# Refining an antibody against a ParE-like toxin, round by round

The surface this antibody covers is a patchwork. Greasy side chains on strands lie beside a loop rich in charge, with a tyrosine and several basic residues close by. A good binder has to satisfy both kinds of neighbor at once. The target is a ParE-like toxin domain-containing protein, a relative of the toxins found in bacterial toxin–antitoxin pairs. No laboratory measurements stand behind what follows: the structures and the binding outcomes are all computed predictions.

Target sequence: MKLVAIDRNLKAQKNAQDRIIKKGKELLKAFLRKEVYPKKLRDGYGYKMDINLDWRLFSEDLKVWLIVEHHAYNKLCGVKGTHK

Starting antibody, heavy and light variable domains: VH: EVQLVESGGGLVQPKGSLKLSCAASGFTFSDYRMNWVRQAPGKGLEWVARINIEFLSYATYYADSVKDRFTISRDDSQSMLYLQMNNLKTEDTAMYYCVRGPQIDDSDDDGAYLEYWGQGTLVTVSA VL: DIQMTQSTSSLSASLGDRVTISCRASQDIKKYLNWYQQKPDGTVKVLIYYASKLVSGVPSRFSGSGSGTDYSLTISNLEQEDIATYFCQQSDDSPSTFGGGTKLEIK

The two are predicted to dock like this:
């Protein structure tokens, strides 16, 4: 999985389309203006905001953000161990 | 088959240093967050450290009890996890387990768990 | 940190018995509670996640329940291979923390 730098505190997966990157930038600006709030992931795994159904902004520290594809790894079987 | 094999444990004096290794096989090592978890003799389990994947800049996290003394690192080309332990104390005596964490975006609404554990390597810190 | 308490450190039971192991959190952990089995040889396996969901390949005689601060693991029809120490772990908030363990022995 490869990342490209978009801005000082923003990177994206190489396969992210320009429209996804643009939406991600807008969403990140809304977060910085305190207009949106990230979902906190369990056990300190970070924070996320949805760009759309398939793409997210992800951060572990609320400072550096990544535009990444979302995937549903355990929904096919209902148990985490079976997807491996 | 997922396998995690720890090595490098042994007897060390207080204030000494030791470096643990974990050889991983049976999965794409670079896709997974990795952890060290320890168990003092006759006691419960304690999470020690986590290292992220390259995609997340190999960010590291430590339990307060080991912060500034222990350093977690990884070599993705060799599928190796490491724990450098400095300034060891008698309370660091434990079995140390290499444990595979979730892939990125694995933590859904059901939470995460530590599915694959090595067999452990024993560290004894004794004067 | 969230403290996890397993008030029973050791439990003896007979083959075929139904046993229940309790785990209490110092605060609401919203069902983010896992159960692990540590065999005498040191091998650790996850049995249950999200309080009640069975990990694939784990026998159905294992079940979990609970919410809020109170959780339990139940083993029905106890078998010799179930000799182990059982740990709960909260995965709600960092750092993730474990209970002290409950050692299960066969009479």
């Amino acid at each position: 999985m490869k990342l490209v730098a978009i801005d000082r505190n923003l990177k994206a997966q190489k396969n992210a389309q320009d429209r996804i990157i643009k939406k991600g930038k807008e969403l990140l600006k809304a977060f910085l203006r305190k207009e949106v709030y990230p979902k906190k992931l369990r056990d300190g795994y970070g924070y996320k905001m949805d760009i759309n159904l398939d793409w997210r902004l992800f951060s572990e520290d609320l400072k550096v953000w990544l535009i990444v594809e979302h995937h549903a790894y355990n929904k096919l079987c209902g148990v985490k161990g079976t997807h491996k | 088959e997922v396998q995690l094999v720890e090595s490098g444990g042994g007897l060390v004096q207080p204030k000494g240093s030791l470096k643990l290794s974990c050889a991983a096989s049976g999965f794409t090592f670079s896709d997974y967050r990795m952890n060290w978890v320890r168990q003092a003799p006759g006691k419960g389990l304690e999470w020690v450290a986590r290292i992220n994947i390259e995609f997340l800049s190999y960010a590291t996290y430590y339990a307060d009890s080991v912060k500034d003394r222990f350093t977690i690192s990884r070599d993705d080309s060799q599928s190796m996890l490491y724990l450098q332990m400095n300034n060891l104390k008698t309370e660091d005596t434990a079995m140390y387990y290499c444990v595979r964490g979730p892939q990125i975006d694995d933590s859904d609404d059901d939470g995460a768990y530590l599915e694959y554990w090595g067999q452990g390597t024993l560290v004894t810190v004794s004067a | 940190d969230i403290q996890m308490t397993q008030s029973t450190s050791s439990l003896s039971a007979s083959l075929g018995d139904r046993v229940t192991i309790s785990c209490r959190a110092s605060q609401d952990i919203k069902k983010y509670l896992n159960w692990y089995q540590q065999k005498p040889d040191g091998t650790v396996k996850v049995l249950i996640y999200y309080a009640s969901k069975l990990v694939s390949g784990v026998p159905s005689r294992f079940s979990g329940s609970g919410s809020g601060t109170d959780y339990s693991l139940t083993i029905s029809n106890l078998e010799q291979e179930d000799i182990a120490t059982y740990f709960c772990q909260q995965s709600d908030d960092s750092p993730s923390t474990f209970g002290g363990g409950t050692k299960l022995e066969i009479k």

HC marks the heavy chain and LC the light chain, and residues are numbered sequentially along each chain as shown. Residues without a chain label belong to the target.

In the starting model, HC F55 lies against the target's L3 and L66, while HC L56 covers F58 and E60. HC R33 pairs its positive charge with E60 and also touches Y45. The third heavy-chain loop, CDR-H3, brings acidic residues to the target's lysines. On the light chain, LC D92 forms a salt bridge with R42, and LC S91, D92 and S96 hydrogen-bond to D43 through their backbones.

Each round makes one or two replacements in the template, the best design so far. A variant becomes the new template only if it is predicted to be better.

## Round 1: HC Y32W and HC A112E

This round pairs two replacements, Y32W in CDR-H1 and A112E in CDR-H3. Together they are expected to hurt badly, and the template stays as it was. HC Y32 has no steady contact with the target, whereas HC A112 is a small side chain resting against Y45. The model cannot place either new side chain reliably, so their new contacts are unknown. A plausible reason is that glutamate brings bulk and charge to a spot where a small, nonpolar alanine had met an aromatic ring. Because the replacements came together, neither can be singled out.

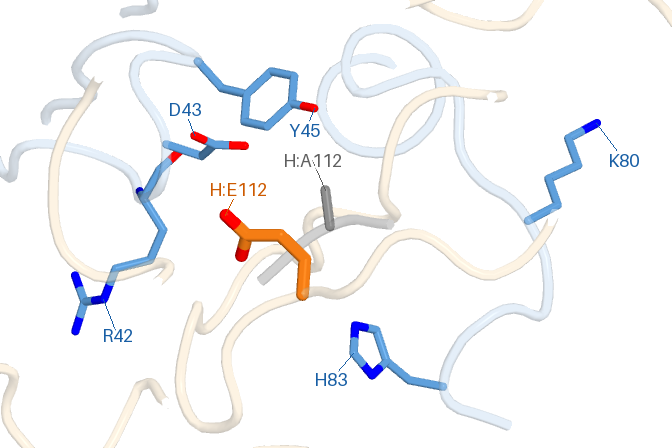
Close-up of HC A112E near the target's R42, D43, Y45, K80 and H83, with the old side chain in gray, the new one in orange and the target in blue. Dashes in these pictures mark polar contacts in a single prediction; some don't hold up in repeat predictions, and the text doesn't count them.

## Round 2: LC Y32Q

The replacement is Y32Q in CDR-L1. It comes out behind in the prediction, so the template is kept. LC Y32 lies against the target's R42, offering a broad aromatic ring to a long, positively charged side chain. Glutamine is polar but has no ring, and its position in the model is too uncertain to show what it touches instead. The contacts alone do not settle why the change is unfavorable.

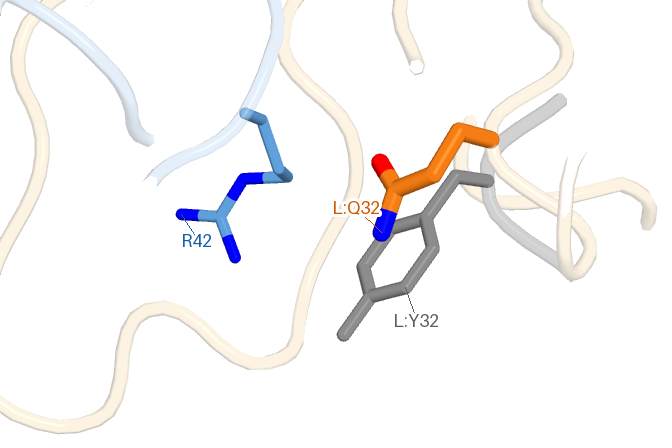
Close-up of LC Y32Q beside the target's R42.

## Round 3: LC S94Q

Here S94 in CDR-L3 becomes glutamine. The modelled interface deteriorates, and the template does not change. LC S94 only grazes the target's D43 and G44, so little direct contact was at stake. The glutamine cannot be placed with confidence. Its greater size may be the difficulty, since this part of the light chain sits close to the target's loop.

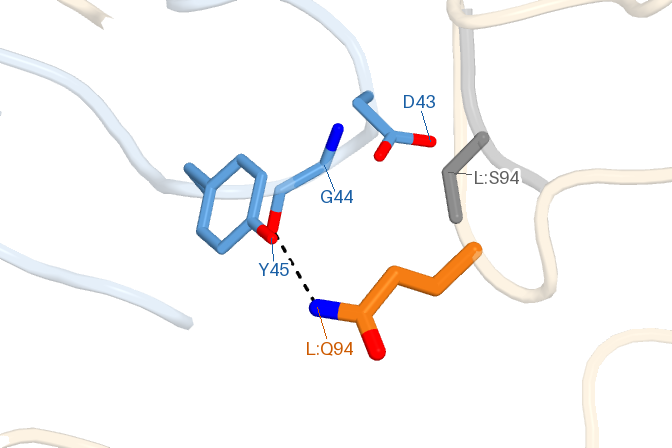
Close-up of LC S94Q near the target's D43, G44 and Y45.

## Round 4: LC Y32E

Position 32 of CDR-L1 is tried again, this time as Y32E. The replacement comes out far behind in the prediction and is set aside. On paper, a negative glutamate facing the positive R42 looks attractive. The model gives no dependable placement for it, however, so no salt bridge can be claimed. Opposite charge is evidently not enough by itself to earn a favorable prediction here, and the contacts do not say why.

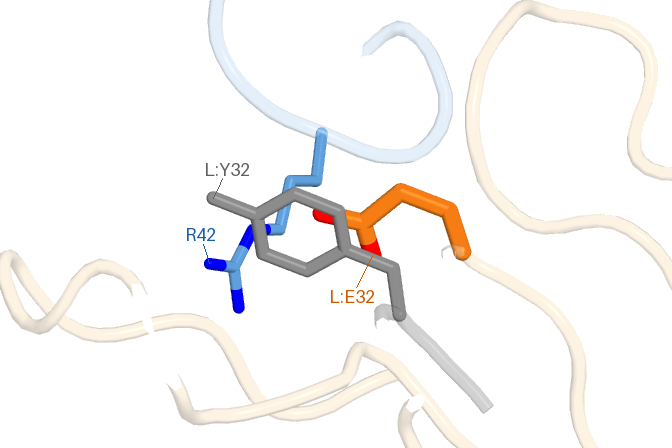
Close-up of LC Y32E beside the target's R42.

## Round 5: LC Y32T

The same tyrosine now becomes threonine, Y32T. The prediction comes out level with the template, which therefore stays in place. Threonine still lies against R42 and adds a hydrogen bond to it, which may make up for the lost ring. The antibody also shifts on the target, and HC D108 gains a salt bridge with K48. With the whole pose moving, the even result cannot be traced to position 32 alone.

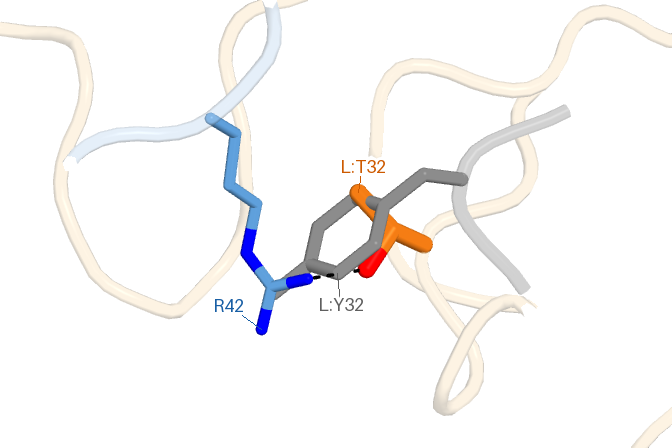
Close-up of LC Y32T beside the target's R42.

## Round 6: LC S96N

This round replaces S96 in CDR-L3 with asparagine. The modelled interface deteriorates sharply, and the replacement is dropped. LC S96 meets the target through its backbone, which hydrogen-bonds to D43. Asparagine has the same kind of backbone but a larger side chain, and that extra size may disturb the close approach. The model does not place the new residue firmly enough to confirm this.

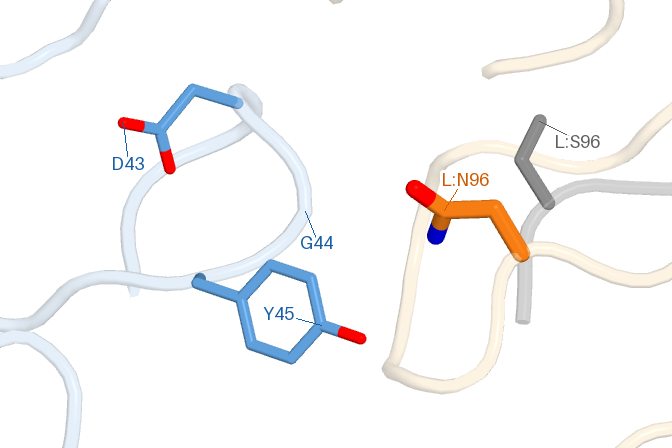
Close-up of LC S96N near the target's D43, G44 and Y45.

## Round 7: HC R33L

In CDR-H1, R33 becomes leucine. The replacement is expected to hurt, and the template is retained. HC R33 touches the target's Y45 and forms a salt bridge with E60. Leucine is nonpolar and carries no charge, so it cannot make that pairing. Losing the positive charge beside an acidic residue is the likeliest reason for the setback, although the leucine's own contacts remain unclear.

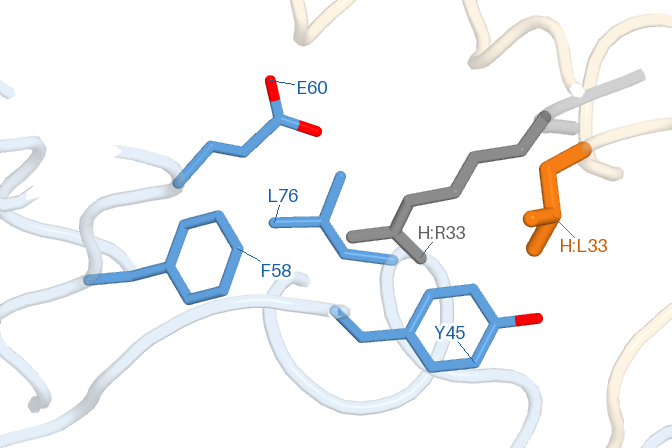
Close-up of HC R33L near the target's Y45, F58, E60 and L76.

## Round 8: LC S94D

Position 94 of CDR-L3 returns, now as S94D. It comes out behind in the prediction, and the template carries on unaltered. The serine makes only slight contact with D43 and G44. Aspartate would bring a negative charge near the negative D43, but the neutral glutamine of round 3 was also unfavorable, so charge cannot be the whole story. Both are larger than serine, which makes limited room the simpler inference.

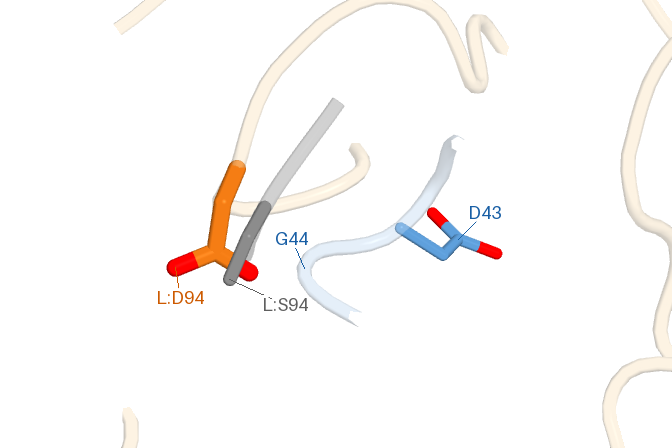
Close-up of LC S94D near the target's D43 and G44.

## Round 9: HC D105G

The replacement is D105G, in the middle of CDR-H3. It comes out ahead in the prediction and becomes the new template. HC D105 had a hydrogen bond to the target's H70. With glycine, the binder's backbone takes over, bonding to H70 and to the backbone of H71. Having no side chain, glycine may let the two chains come closer together.

The pose shifts as well. HC D109 gains a salt bridge with K48, while the backbone bond between LC S91 and D43 is lost. The gain is therefore predicted for the rearranged interface as a whole.

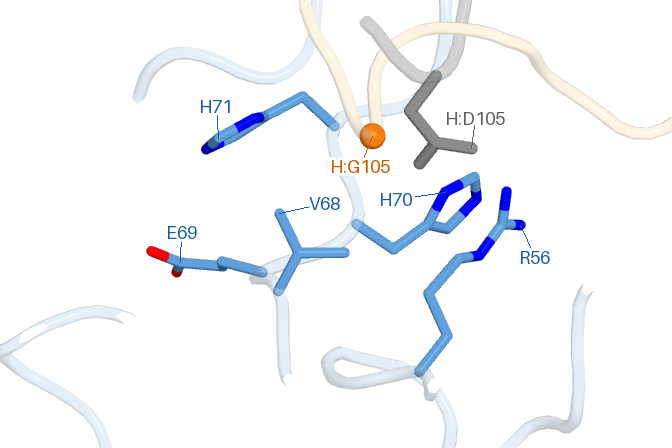
Close-up of HC D105G near the target's R56, V68, E69, H70 and H71.

## Round 10: HC L56W and LC D92R

Two distant positions change together: L56W in CDR-H2 and D92R in CDR-L3. The pair is expected to hurt badly, and the round 9 template stands. HC L56 covers F58 and E60 with a medium-sized, nonpolar side chain. LC D92 holds R42 through a salt bridge and backbone hydrogen bonding, and its backbone also bonds to that of D43. Arginine at position 92 would set positive charge against the positive R42, a likely source of trouble. Neither new side chain is placed reliably, and the round cannot show how much the tryptophan contributed.

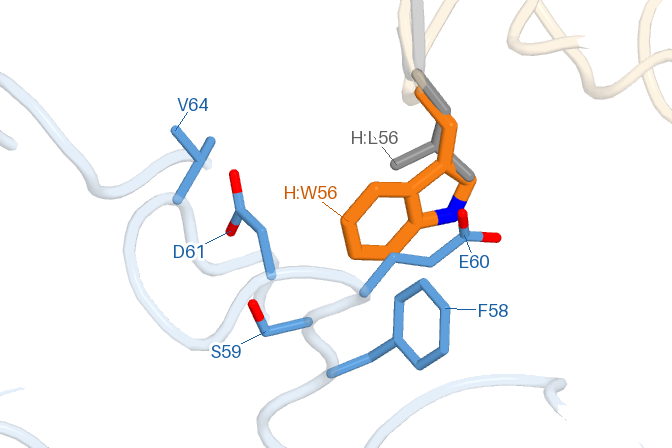
Close-up of HC L56W, laid onto the earlier design's pose, near the target's F58, S59, E60, D61 and V64.

## Round 11: LC Y32Q

Y32Q is tried once more, now in the template that carries HC D105G. It comes out far behind in the prediction, and nothing is carried forward. As before, the tyrosine lies against R42 and the glutamine has no trustworthy placement. The verdict on glutamine is therefore unfavorable in both templates. The contacts do not explain why the predicted penalty is heavier this time.

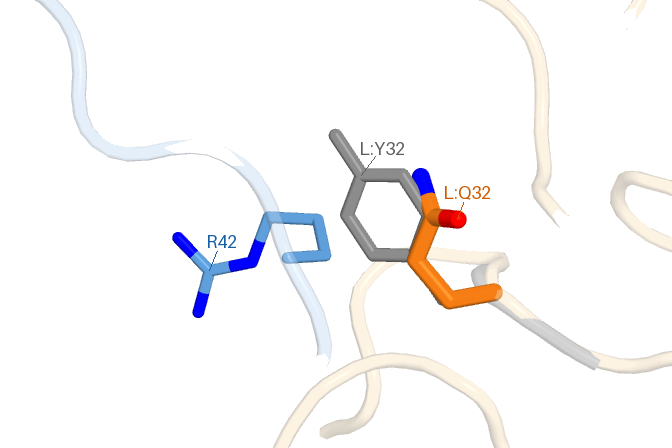
Close-up of LC Y32Q, laid onto the earlier design's pose, beside the target's R42.

## Round 12: HC F55L

In CDR-H2, F55 becomes leucine. The modelled interface improves, and this variant is the new template. The phenylalanine had lain against L3, K11 and L66. Leucine is smaller but still nonpolar, so it keeps its contact with L3 and L66 and gives up K11.

Nearby, HC R50 gains a salt bridge with D43, a hydrogen bond to that residue's backbone and another to Y45. HC R33, however, loses its salt bridge with E60. The new pairing of opposite charges between HC R50 and D43 may account for the predicted gain.

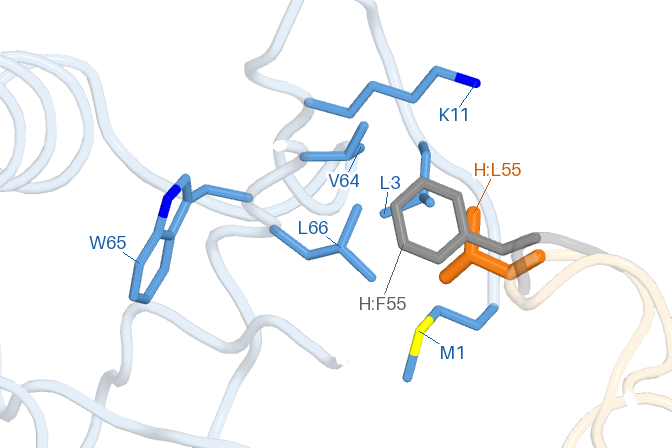
Close-up of HC F55L near the target's M1, L3, K11, V64, W65 and L66.

## Round 13: HC N52A and HC L55Y

Two CDR-H2 residues change together, N52A and L55Y. The pair comes out ahead in the prediction and supplies the next template. HC N52 had a hydrogen bond to E60, while the alanine is left with only a glancing contact there. HC Y55 keeps the leucine's contact with L3 and L66, and its side chain adds a hydrogen bond to the backbone of L3. A residue both aromatic and polar plausibly suits this greasy patch with backbone exposed beside it.

Elsewhere, HC R33 regains its salt bridge with E60, and HC D106 comes to rest against Y73. HC R50 loses its salt bridge with D43 and its bond to Y45. The improvement belongs to the pair, since neither replacement was tested alone.

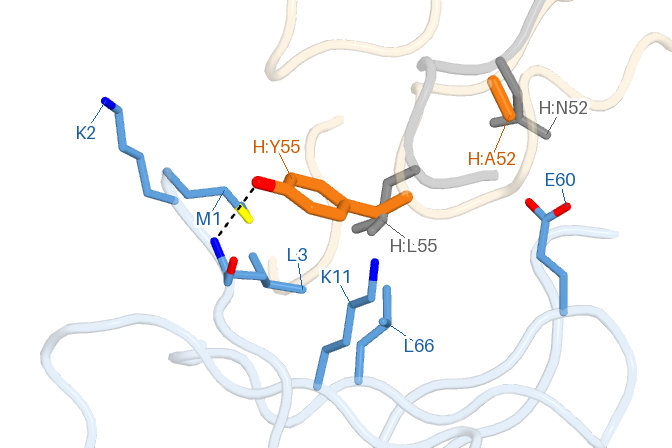
Close-up of HC L55Y and HC N52A near the target's M1, K2, L3, K11, E60 and L66.

## Round 14: HC A52H and LC S94E

The new alanine becomes histidine, A52H, and S94 in CDR-L3 becomes glutamate. The combination comes out far behind in the prediction, so the round 13 template remains. HC A52 barely reaches E60, and LC S94 now rests against D43. Neither replacement has a dependable position in the model. Both add bulk where a small side chain had fitted, a reason that also agrees with the earlier results at LC 94. The two effects cannot be separated.

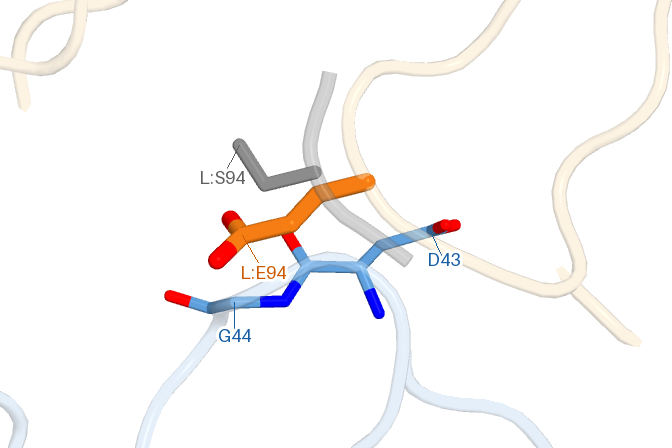
Close-up of LC S94E near the target's D43 and G44.

## Round 15: HC P102L

In CDR-H3, P102 is replaced by leucine. The modelled interface deteriorates sharply, and the proline is kept. HC P102 lies against Y45 and Y73. The leucine instead touches G78, and its backbone hydrogen-bonds to Y45.

The antibody shifts too. HC R33 finds hydrogen bonds to the backbones of Y45 and L76, and HC I53 meets L76. In exchange, HC D31 loses its contact with M1, and HC R50 no longer rests against Y45. Both proline and leucine are nonpolar, so a difference in fit is a likelier cause than a difference in polarity.

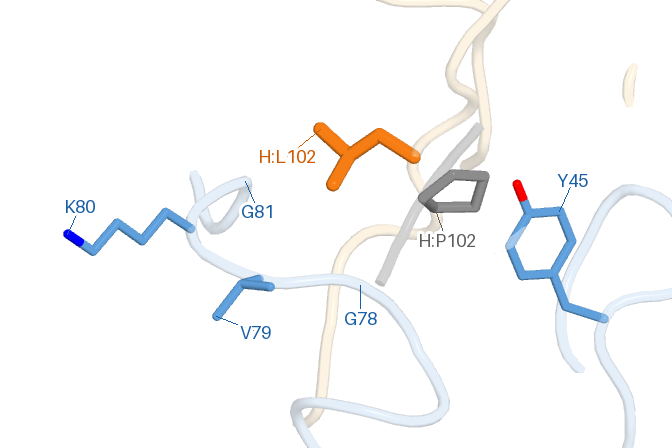
Close-up of HC P102L, with the old binder laid onto the new pose, near the target's Y45, G78, V79, K80 and G81.

## Round 16: HC D31I and LC S56K

This round joins D31I in CDR-H1 with S56K in CDR-L2. Together they are expected to hurt badly, and the template holds. The side chain of HC D31 hydrogen-bonds to the backbone of M1. Isoleucine still touches M1 but, being nonpolar, cannot make that bond, which may be part of the loss.

LC S56 rests against N74 and bonds to it through its backbone, whereas the lysine has no lasting contact with the target. Bonds from HC R50 to the backbone of D43 and from HC Y55 to that of L3 also disappear, as does the contact between HC D106 and Y73. The shares of the two replacements remain unknown.

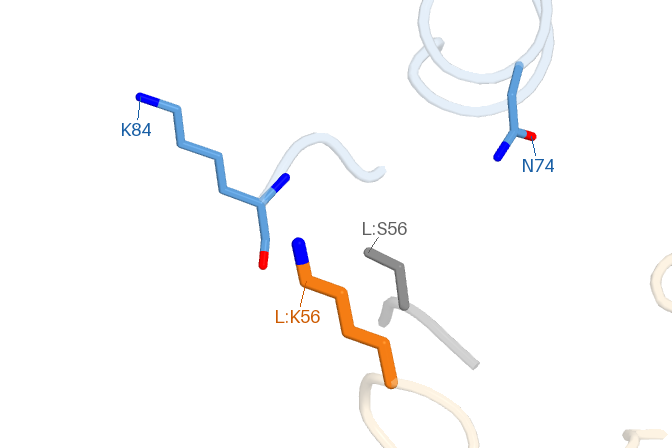
Close-up of LC S56K near the target's N74 and K84.

## Round 17: HC Y113H and LC D93N

Y113H in CDR-H3 is paired with D93N in CDR-L3. The pair comes out far behind in the prediction, and the template is unchanged. HC Y113 lies against Y73 and hydrogen-bonds to it through its backbone. Histidine loses both contacts, perhaps because its smaller side chain fills the space less well.

At LC 93, the aspartate and the asparagine alike only brush D43, so the contacts show little change there. Backbone bonds from LC L54 and S56 to N74 are also lost, along with the contact between HC D106 and Y73. Suspicion falls on HC 113, but the pairing leaves that unproven.

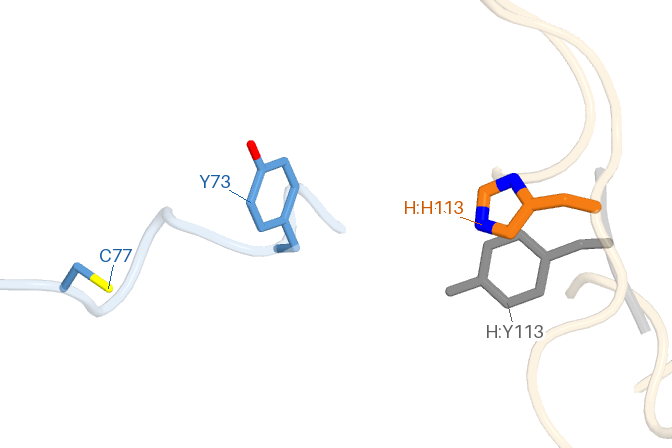
Close-up of HC Y113H near the target's Y73 and C77.

## Round 18: HC G105D and HC Y113I

Two CDR-H3 positions change: G105D restores the original aspartate, and Y113I removes an aromatic ring. The modelled interface deteriorates sharply, and neither replacement is adopted. HC G105 had bonded through its backbone to H70 and H71. The aspartate lies against H70 and uses its side chain to reach the backbone of H71. HC I113 merely grazes G78, having given up both contacts with Y73.

The pose shifts, moving HC Y55 from the backbone of L3 to that of M1 and costing HC D31 its hold on M1. LC S91 does regain its backbone bond with D43. Isoleucine is smaller than tyrosine and not aromatic, which may explain the lost contact with Y73, but the overall result belongs to the pair.

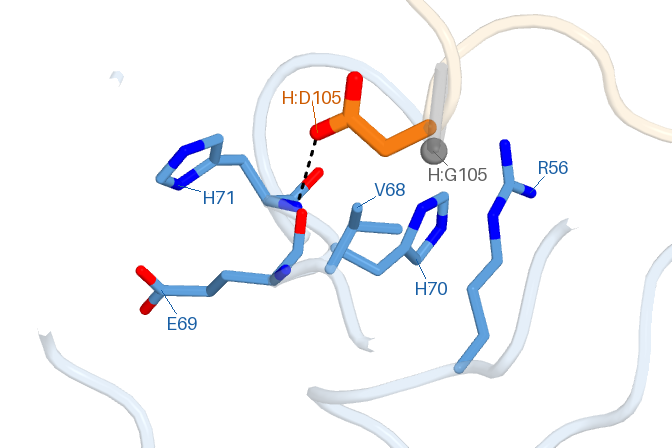
Close-up of HC G105D near the target's R56, V68, E69, H70 and H71.

## The best design

The best design overall is the template from round 13. Relative to the start it carries HC N52A, HC F55Y and HC D105G, and it is predicted to bind far better. Confidence in its modelled interface is moderate.

Best design, heavy and light variable domains: VH: EVQLVESGGGLVQPKGSLKLSCAASGFTFSDYRMNWVRQAPGKGLEWVARIAIEYLSYATYYADSVKDRFTISRDDSQSMLYLQMNNLKTEDTAMYYCVRGPQIGDSDDDGAYLEYWGQGTLVTVSA VL: DIQMTQSTSSLSASLGDRVTISCRASQDIKKYLNWYQQKPDGTVKVLIYYASKLVSGVPSRFSGSGSGTDYSLTISNLEQEDIATYFCQQSDDSPSTFGGGTKLEIK

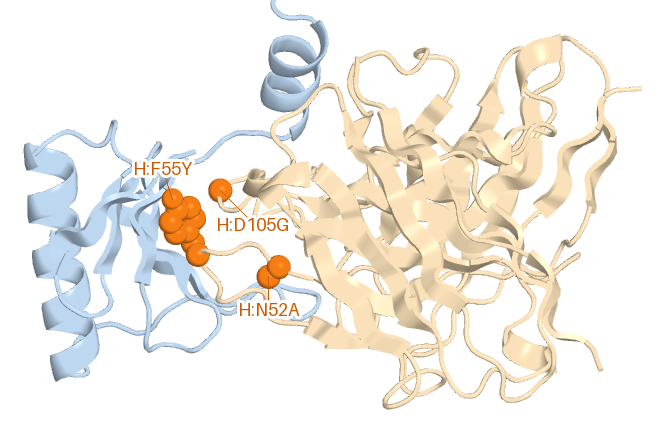
The whole final complex, with the target in pale blue, the binder in pale orange and the side chains that differ from the start shown as orange spheres.

## What this target wants from a binder

The predictions favor a nonpolar or aromatic side chain at HC 55, facing L3 and L66. Leucine was predicted to improve on phenylalanine, and tyrosine then came out ahead alongside HC N52A. Next to it, HC L56 covers F58 and E60. Tryptophan there is a doubtful choice, though it was tested only together with LC D92R.

Charge should answer charge. A positive residue at HC 33 suits E60, and leucine there was unfavorable. HC D108 and D109 face the target's K39, K48 and R56, and LC D92 pairs with R42. Opposite charge is no guarantee, however: at LC 32, glutamate did badly opposite R42, glutamine was unfavorable in both templates, and threonine merely matched tyrosine.

Small residues matter where the chains run close. Glycine at HC 105 was favored by itself, and the return to aspartate fared badly in a pair. Serine is the safer choice at LC 94 and LC 96, as every larger replacement tried there came with a poorer prediction, the glutamate at 94 only in a pair.

Around Y45 and Y73, the predictions favor keeping HC P102, whose change to leucine was strongly unfavorable alone. They also favor HC Y113, with the caution that histidine and isoleucine were each tested beside another change. HC D31 near M1 and LC S56 near N74 are best left alone too, though their replacements were tested only together.

What to avoid, then, is added bulk in the tight spots, lost charge opposite E60, and like charge facing R42, this last inferred from a paired change.